Designing a nanobody against a DUF2087 domain-containing protein

A tyrosine, offering both a flat ring and a hydrogen-bonding hydroxyl, marks a largely helical site on a DUF2087 domain-containing protein from Fundicoccus ignavus. That protein is the target, and the binder is a 115-residue nanobody. All structures and binding outcomes here are computed predictions, not experimental measurements.

The target, possibly one domain of the full protein: MKRIERYFKEGKLTVFPRKEKNKLDVLQYFVQLIESKGEGPFTEKEINAIISDVYGDYSTIRRALVDYGYLLRDDYGAAYRLNDAMAKTEE

The starting nanobody: EVQLVESGGGLVQAGESLRLSCAASGSLEDFNSLGWYRQPPGKQREGVAAILSFGNTDYAESVKGRFAISKANAKNTVYLQMNSLRPEDTAVYYCKVRVGLRSYWGQGTQVTVSS

Numbering runs sequentially along each chain, not by an antibody scheme. At the start, the binder's CDR2 loop lies against the target's Tyr29, CDR1 meets its Gln32, and CDR3 forms salt bridges with its Glu35 and Asp84. Each round makes substitutions in the binder, always on the best design so far, and is judged against that design.

1. What does p.Asn56Leu do in CDR2, where the asparagine hydrogen-bonds to the target's Tyr29? The modelled interaction is about as strong as before, so the starting design stays. Leucine cannot make that bond and only grazes the tyrosine, a loss that seems tolerable in this pose.

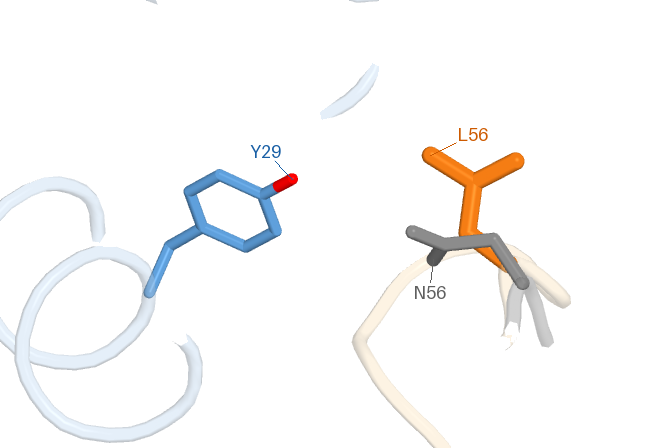
The p.Asn56Leu substitution beside the target's Tyr29, with the old side chain gray, the new one orange and target residues blue. The close-ups each come from a single predicted structure, whose polar contacts are dashed; the discussion ignores those that don't recur across predictions.

2. What follows from p.Asp30Glu + p.Phe54Leu, when Asp30 in CDR1 has no lasting contact and Phe54 in CDR2 packs against the target's Ile4, Glu5, Phe8 and Tyr29? The design is far more likely to bind, by the model, and both substitutions are kept. Glu30 also stays clear of the target, while Leu54 keeps the ring's partners. The pose shifts, CDR1 loses hydrogen bonds and CDR3 reaches the target's Glu90 and Glu91. Leucine may fit this mostly hydrophobic patch more comfortably, though neither substitution is tested alone.

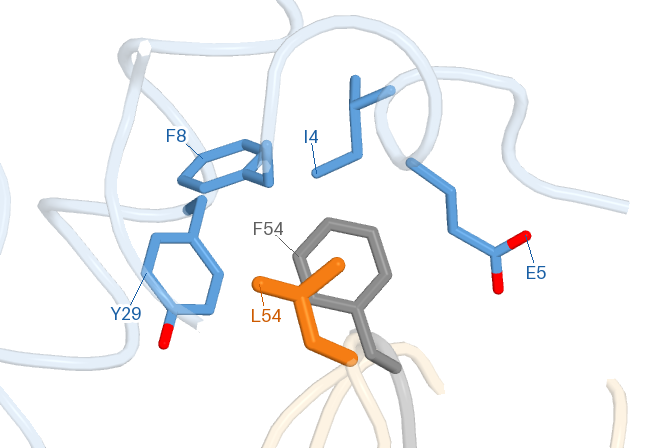
Close-up of p.Phe54Leu among the target's Ile4, Glu5, Phe8 and Tyr29.

3. How does p.Asn32Asp fare in CDR1, where the asparagine now just brushes the target's Gln32? The modelled interaction gets stronger, and the aspartate is carried forward. It touches the glutamine just as lightly, and CDR3 loses its new packing on the target's Glu90 and Glu91. These contacts do not explain the gain.

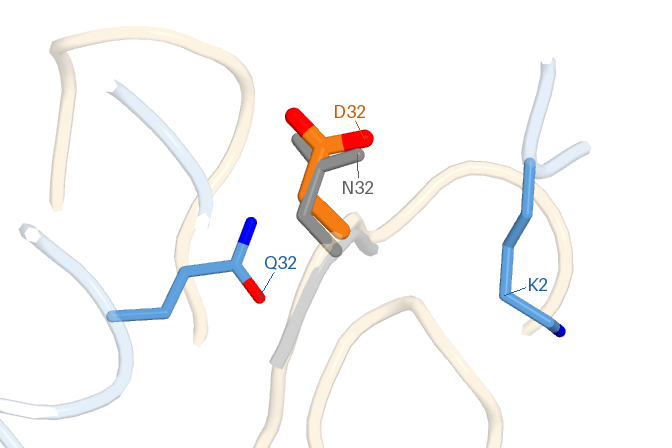
Close-up of p.Asn32Asp with the target's Lys2 and Gln32.

4. What about p.Asp32His, which replaces that aspartate and its faint contact with the target's Gln32? By the model, this design is less likely to bind, so Asp32 stays. Histidine skims the target's Met1, Gln28 and Gln32 without settling on any. Since aspartate outdoes both asparagine and histidine, negative charge may suit this position.

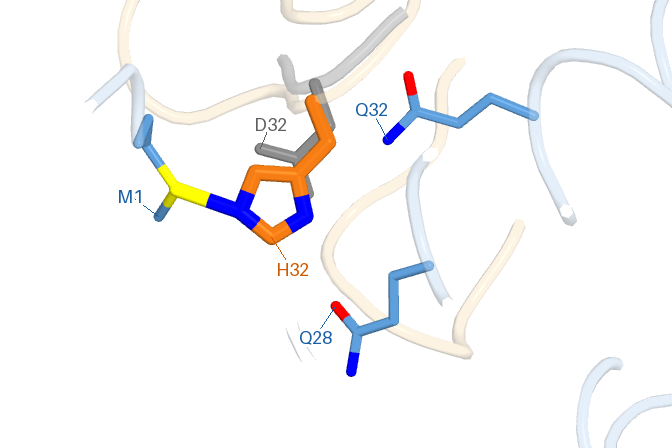
Close-up of p.Asp32His with the target's Met1, Gln28 and Gln32.

5. Where does p.Asp58Thr lead, given that this CDR2 aspartate packs on and hydrogen-bonds to the target's Ser36 and forms a salt bridge with its Lys37? It leads to a stronger modelled interaction and becomes the best design so far. Threonine keeps the hydrogen bond but gives up the packing and the salt bridge. Burying a charge means stripping away water, so a small neutral group may be cheaper to accommodate here.

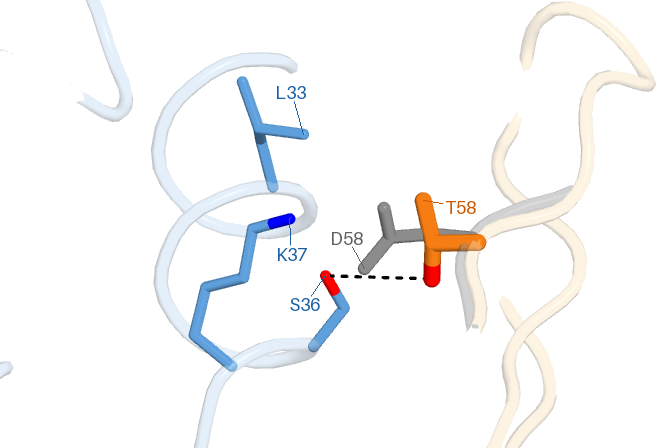
Close-up of p.Asp58Thr with the target's Leu33, Ser36 and Lys37.

6. What comes of p.Asn56Leu + p.Leu101Arg, with Asn56 bonded to the target's Tyr29 and Leu101 of CDR3 resting on its Gln28, Tyr70 and Met86? The modelled interaction gets much weaker, and the pair is dropped. Leu56 hardly meets the tyrosine, while Arg101 holds on to Tyr70 and Met86 but leaves Gln28 and finds no salt bridge. This round cannot divide the cost between them.

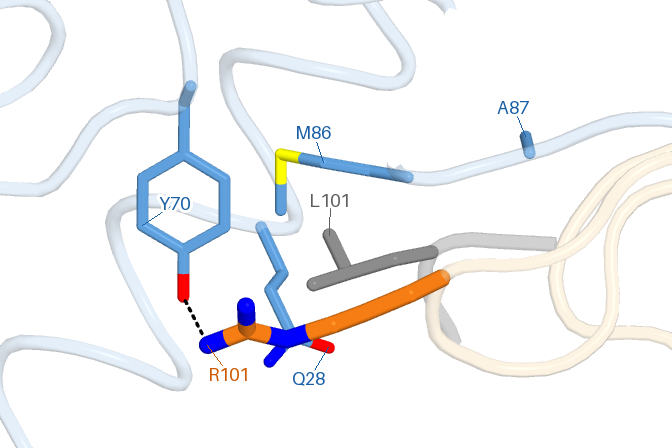
Close-up of p.Leu101Arg with the target's Gln28, Tyr70, Met86 and Ala87.

7. How does p.Asn56Leu alone perform in the present design, where Asn56 still hydrogen-bonds to the target's Tyr29? The model makes it less likely to bind, and the asparagine remains. Leucine exchanges the bond for glancing contact with the target's Tyr29 and Leu33. The same substitution was neutral in round 1, so the bond may matter more since the pose shifted.

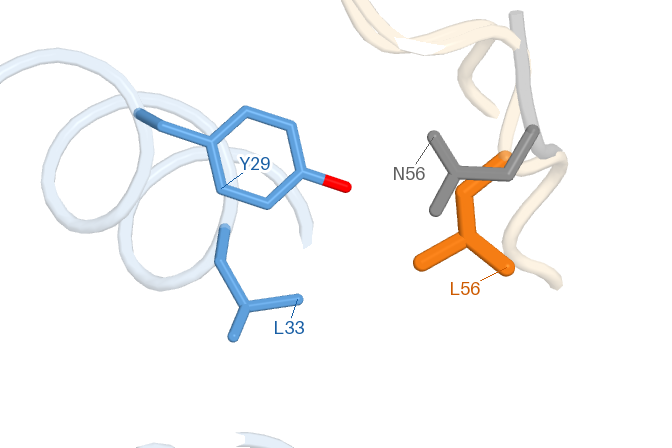
Close-up of p.Asn56Leu with the target's Tyr29 and Leu33.

8. What happens with p.Asn56Ser + p.Thr58Glu, replacing the CDR2 residues that hydrogen-bond to the target's Tyr29 and Ser36, respectively? A weaker modelled interaction results, and neither substitution is kept. Ser56 preserves the tyrosine bond. Glu58 loses the serine bond, packs on the target's Leu33 and restores the salt bridge to its Lys37. Together with round 5, this suggests that an acid is unhelpful at position 58, although Ser56 may share the blame.

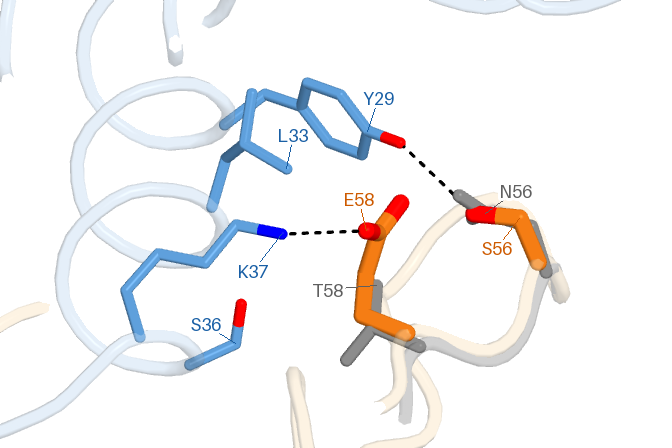
Close-up of p.Asn56Ser + p.Thr58Glu with the target's Tyr29, Leu33, Ser36 and Lys37.

9. What does p.Leu101Arg do by itself, replacing the leucine that lies on the target's Gln28, Tyr70 and Met86? The design is about as likely to bind as before, by the model, and is not adopted. Arginine packs on the target's Tyr70 and hydrogen-bonds to its Tyr68 backbone, while the binder's Arg102 takes over the contact with Met86. Gains and losses appear to balance.

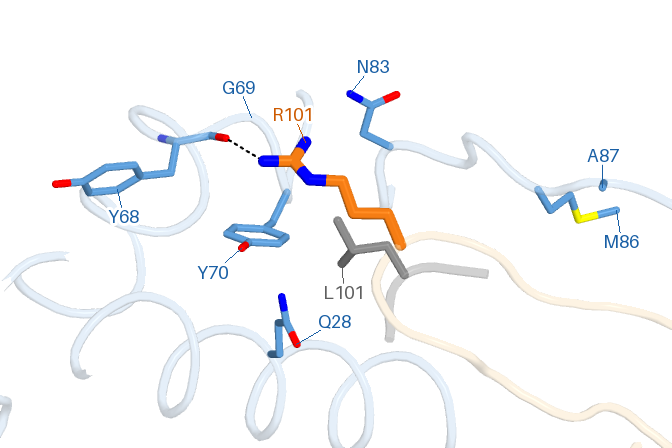
Close-up of p.Leu101Arg with target residues including Gln28, Tyr68, Tyr70 and Met86.

10. How does CDR2 take p.Ser53Pro, where serine hydrogen-bonds to the target's Gln32 through both backbone and side chain? The modelled interaction becomes far weaker, so serine stays. Proline has neither a backbone NH nor a hydroxyl, and instead packs on the target's Lys2, Tyr29 and Gln32. The binder's Ser33 picks up a bond to the glutamine, but with these neighbors the exchange apparently does not pay.

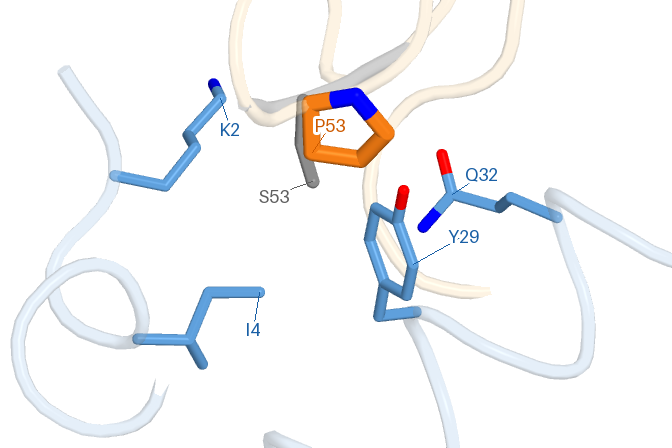
Close-up of p.Ser53Pro with the target's Lys2, Ile4, Tyr29 and Gln32.

11. What is the effect of p.Ser33Leu, at a CDR1 serine that packs against the target's Gln32? This variant is less likely to bind, by the model, and is set aside. Leucine spreads over the target's Gln32, Glu35 and Ser36, while the binder's framework Tyr37 loses its packing on Glu35. The added bulk may crowd the helix in this arrangement.

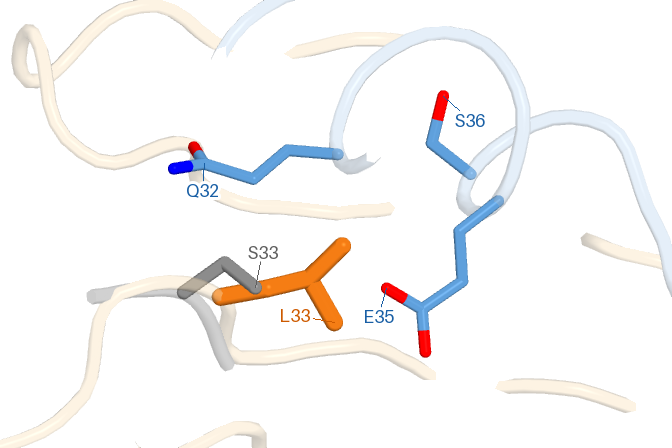
Close-up of p.Ser33Leu with the target's Gln32, Glu35 and Ser36.

12. What does p.Leu54Val change, where leucine nestles among the target's Ile4, Glu5, Phe8 and Tyr29? The modelled interaction weakens sharply, and Leu54 is retained. Valine keeps the hydrophobic partners but no longer reaches Glu5. Shorter and branched close to the backbone, it probably fills the patch less well.

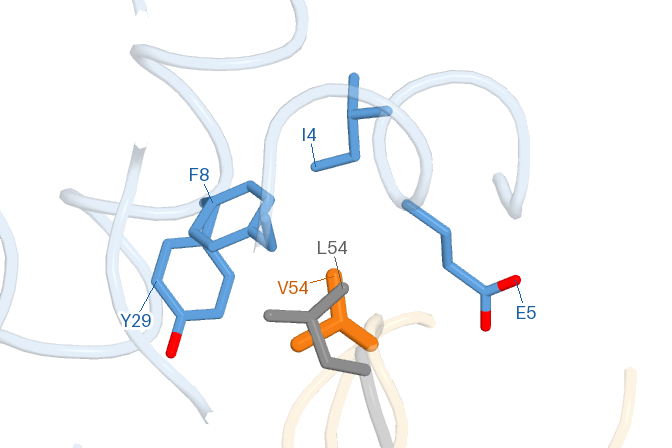
Close-up of p.Leu54Val among the target's Ile4, Glu5, Phe8 and Tyr29.

13. What about p.Gly55Asp, at a CDR2 glycine with no persistent target contact? The modelled interaction is essentially unchanged, and glycine stays. Aspartate finds no partner either, which probably explains why the added charge matters little.

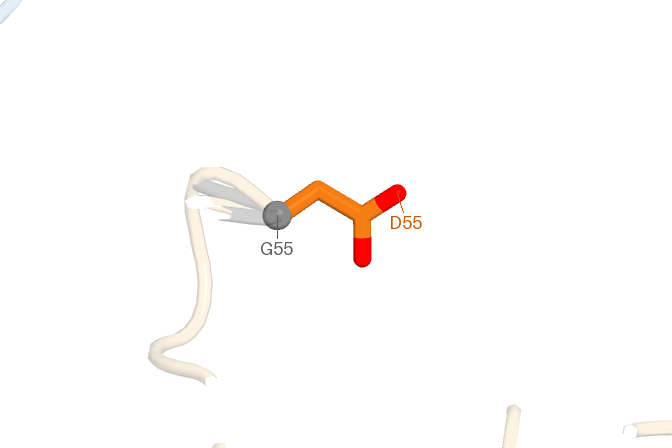
Close-up of p.Gly55Asp, with no target residue near enough to draw.

14. How does p.Ser53Pro + p.Asn56Leu + p.Leu101Arg fare, replacing Ser53's bonds to the target's Gln32, Asn56's bond to its Tyr29, and Leu101's packing on its Gln28, Tyr70 and Met86? By the model, the design is far less likely to bind, and it is discarded. Pro53 packs on Tyr29 and Gln32, Leu56 grazes the target's Gly11 and Tyr29, and Arg101 lies on its Ala87, near the like-charged Lys88. The binder's Leu54 also slips off Tyr29. Lost hydrogen bonds and charge repulsion could both contribute.

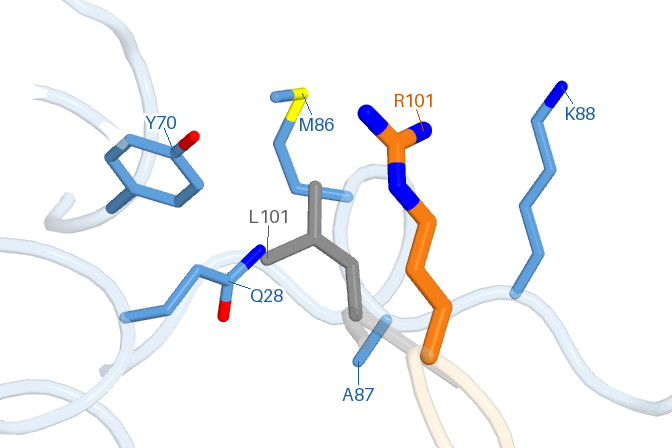
Close-up of p.Leu101Arg in round 14, with the target's Gln28, Tyr70, Met86, Ala87 and Lys88.

15. How does p.Ser33Leu + p.Ser53Pro + p.Leu101Arg fare, where both serines meet the target's Gln32 and Leu101 packs on its Gln28, Tyr70 and Met86? The modelled interaction gets stronger, and all three are carried forward. Leu33 covers the target's Glu35 and Ser36, Pro53 packs on its Tyr29 and Gln32, and Arg101 pairs backbone to backbone with its Lys88. The binder's Thr58 switches its hydrogen bond from the target's Ser36 to Lys37, which the backbone of binder Tyr59 also engages. None of these substitutions helped alone, so they appear to cooperate, perhaps by reseating the loops along the helix.

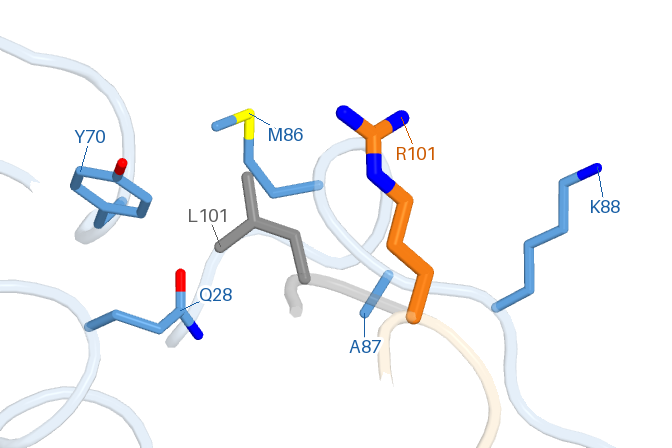
Close-up of p.Leu101Arg in round 15, with the target's Gln28, Tyr70, Met86, Ala87 and Lys88.

16. What follows from p.Phe31Trp + p.Ala50Ser + p.Asn56Leu, when Phe31 in CDR1 has no stable contact, Ala50 in CDR2 brushes the target's Ser36, and Asn56 bonds to its Tyr29? The model rates this design much less likely to bind, and none of the substitutions is kept. Trp31 stays off the target, Ser50 packs on Ser36, and Leu56 only skims the target's Gly11 and Tyr29. The binder's Thr58 swings from the target's Lys37 back to Ser36. Losing the tyrosine bond is a plausible cause, but it is not isolated here.

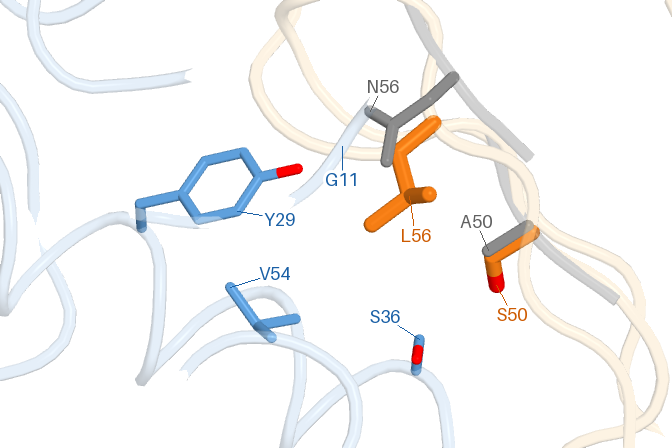
Close-up of p.Ala50Ser and p.Asn56Leu with the target's Gly11, Tyr29, Ser36 and Val54.

17. What comes of p.Leu33Tyr + p.Arg98Pro, where Leu33 covers the target's Glu35 and Ser36, and Arg98 of CDR3 packs on its Gln32 and Glu35 and forms a salt bridge with the latter? The modelled interaction gets far weaker, so both are rejected. Tyr33 lies on Gln32 and Ser36, and Pro98 scarcely reaches Gln32, leaving neither on Glu35. Further along CDR3, bonds to the target's Lys88 and Glu90 disappear. Proline may both remove a useful charge and bend the loop, though the tyrosine could also contribute.

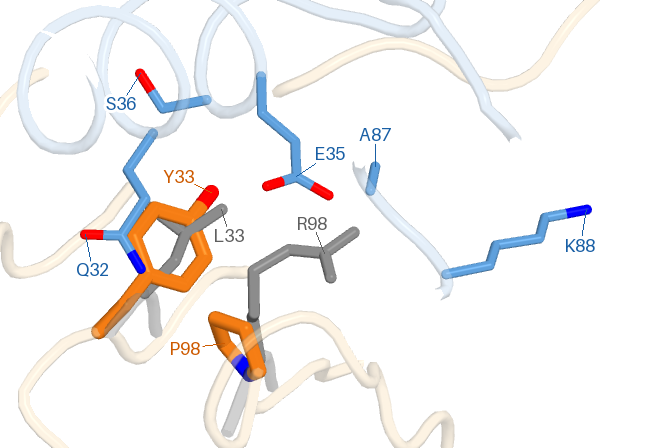
Close-up of p.Leu33Tyr + p.Arg98Pro with the target's Gln32, Glu35, Ser36, Ala87 and Lys88.

18. What does p.Ser103Ala do in CDR3, where serine pairs its backbone with those of the target's Lys88 and Glu90 and hydrogen-bonds to its Thr89? The modelled interaction holds about level, and serine is left in place. Alanine makes no lasting contact, and the binder's Arg102 loses both its salt bridge to Glu90 and its unfavorable closeness to Lys88. These changes may offset each other, or the target's tail may contribute little.

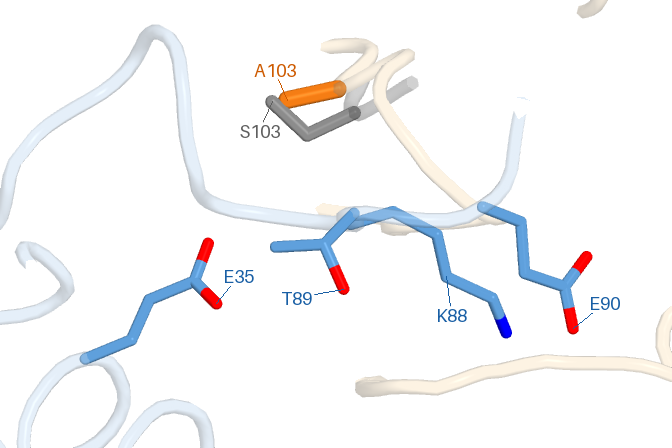
Close-up of p.Ser103Ala with the target's Glu35, Lys88, Thr89 and Glu90.

The best design overall comes from round 15 and carries p.Asp30Glu + p.Asn32Asp + p.Ser33Leu + p.Ser53Pro + p.Phe54Leu + p.Asp58Thr + p.Leu101Arg. By the model, it is far more likely to bind than the starting nanobody, and its interface is predicted with confidence.

Its sequence: EVQLVESGGGLVQAGESLRLSCAASGSLEEFDLLGWYRQPPGKQREGVAAILPLGNTTYAESVKGRFAISKANAKNTVYLQMNSLRPEDTAVYYCKVRVGRRSYWGQGTQVTVSS

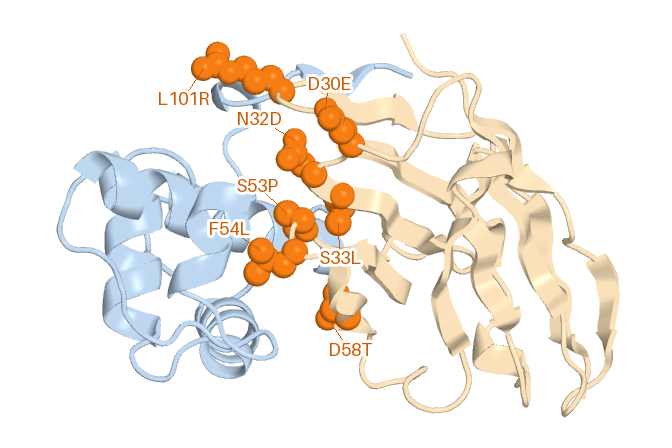
The whole final complex, with the target pale blue, the binder pale orange and side chains that differ from the start as orange spheres.

What does this target want from a binder? Around the target's Tyr29, the predictions favor leucine at binder position 54, filling the patch shared with Ile4, Glu5 and Phe8, and a hydrogen-bonding asparagine at 56. Further along the helix, they favor aspartate at binder position 32 and a small neutral threonine at 58, facing the target's Ser36 and Lys37. The binder's Leu33, Pro53 and Arg101 are favored only as a set.

The modelled interface also relies on positive side chains, with the binder's Lys96 and Arg98 pairing with the target's Glu35 and framework Arg45 with its Glu39, although none is tested alone. The predictions argue against valine at binder position 54, leucine at 56, histidine at 32, an acid at 58, introducing Leu33 or Pro53 singly, and combining Tyr33 with Pro98.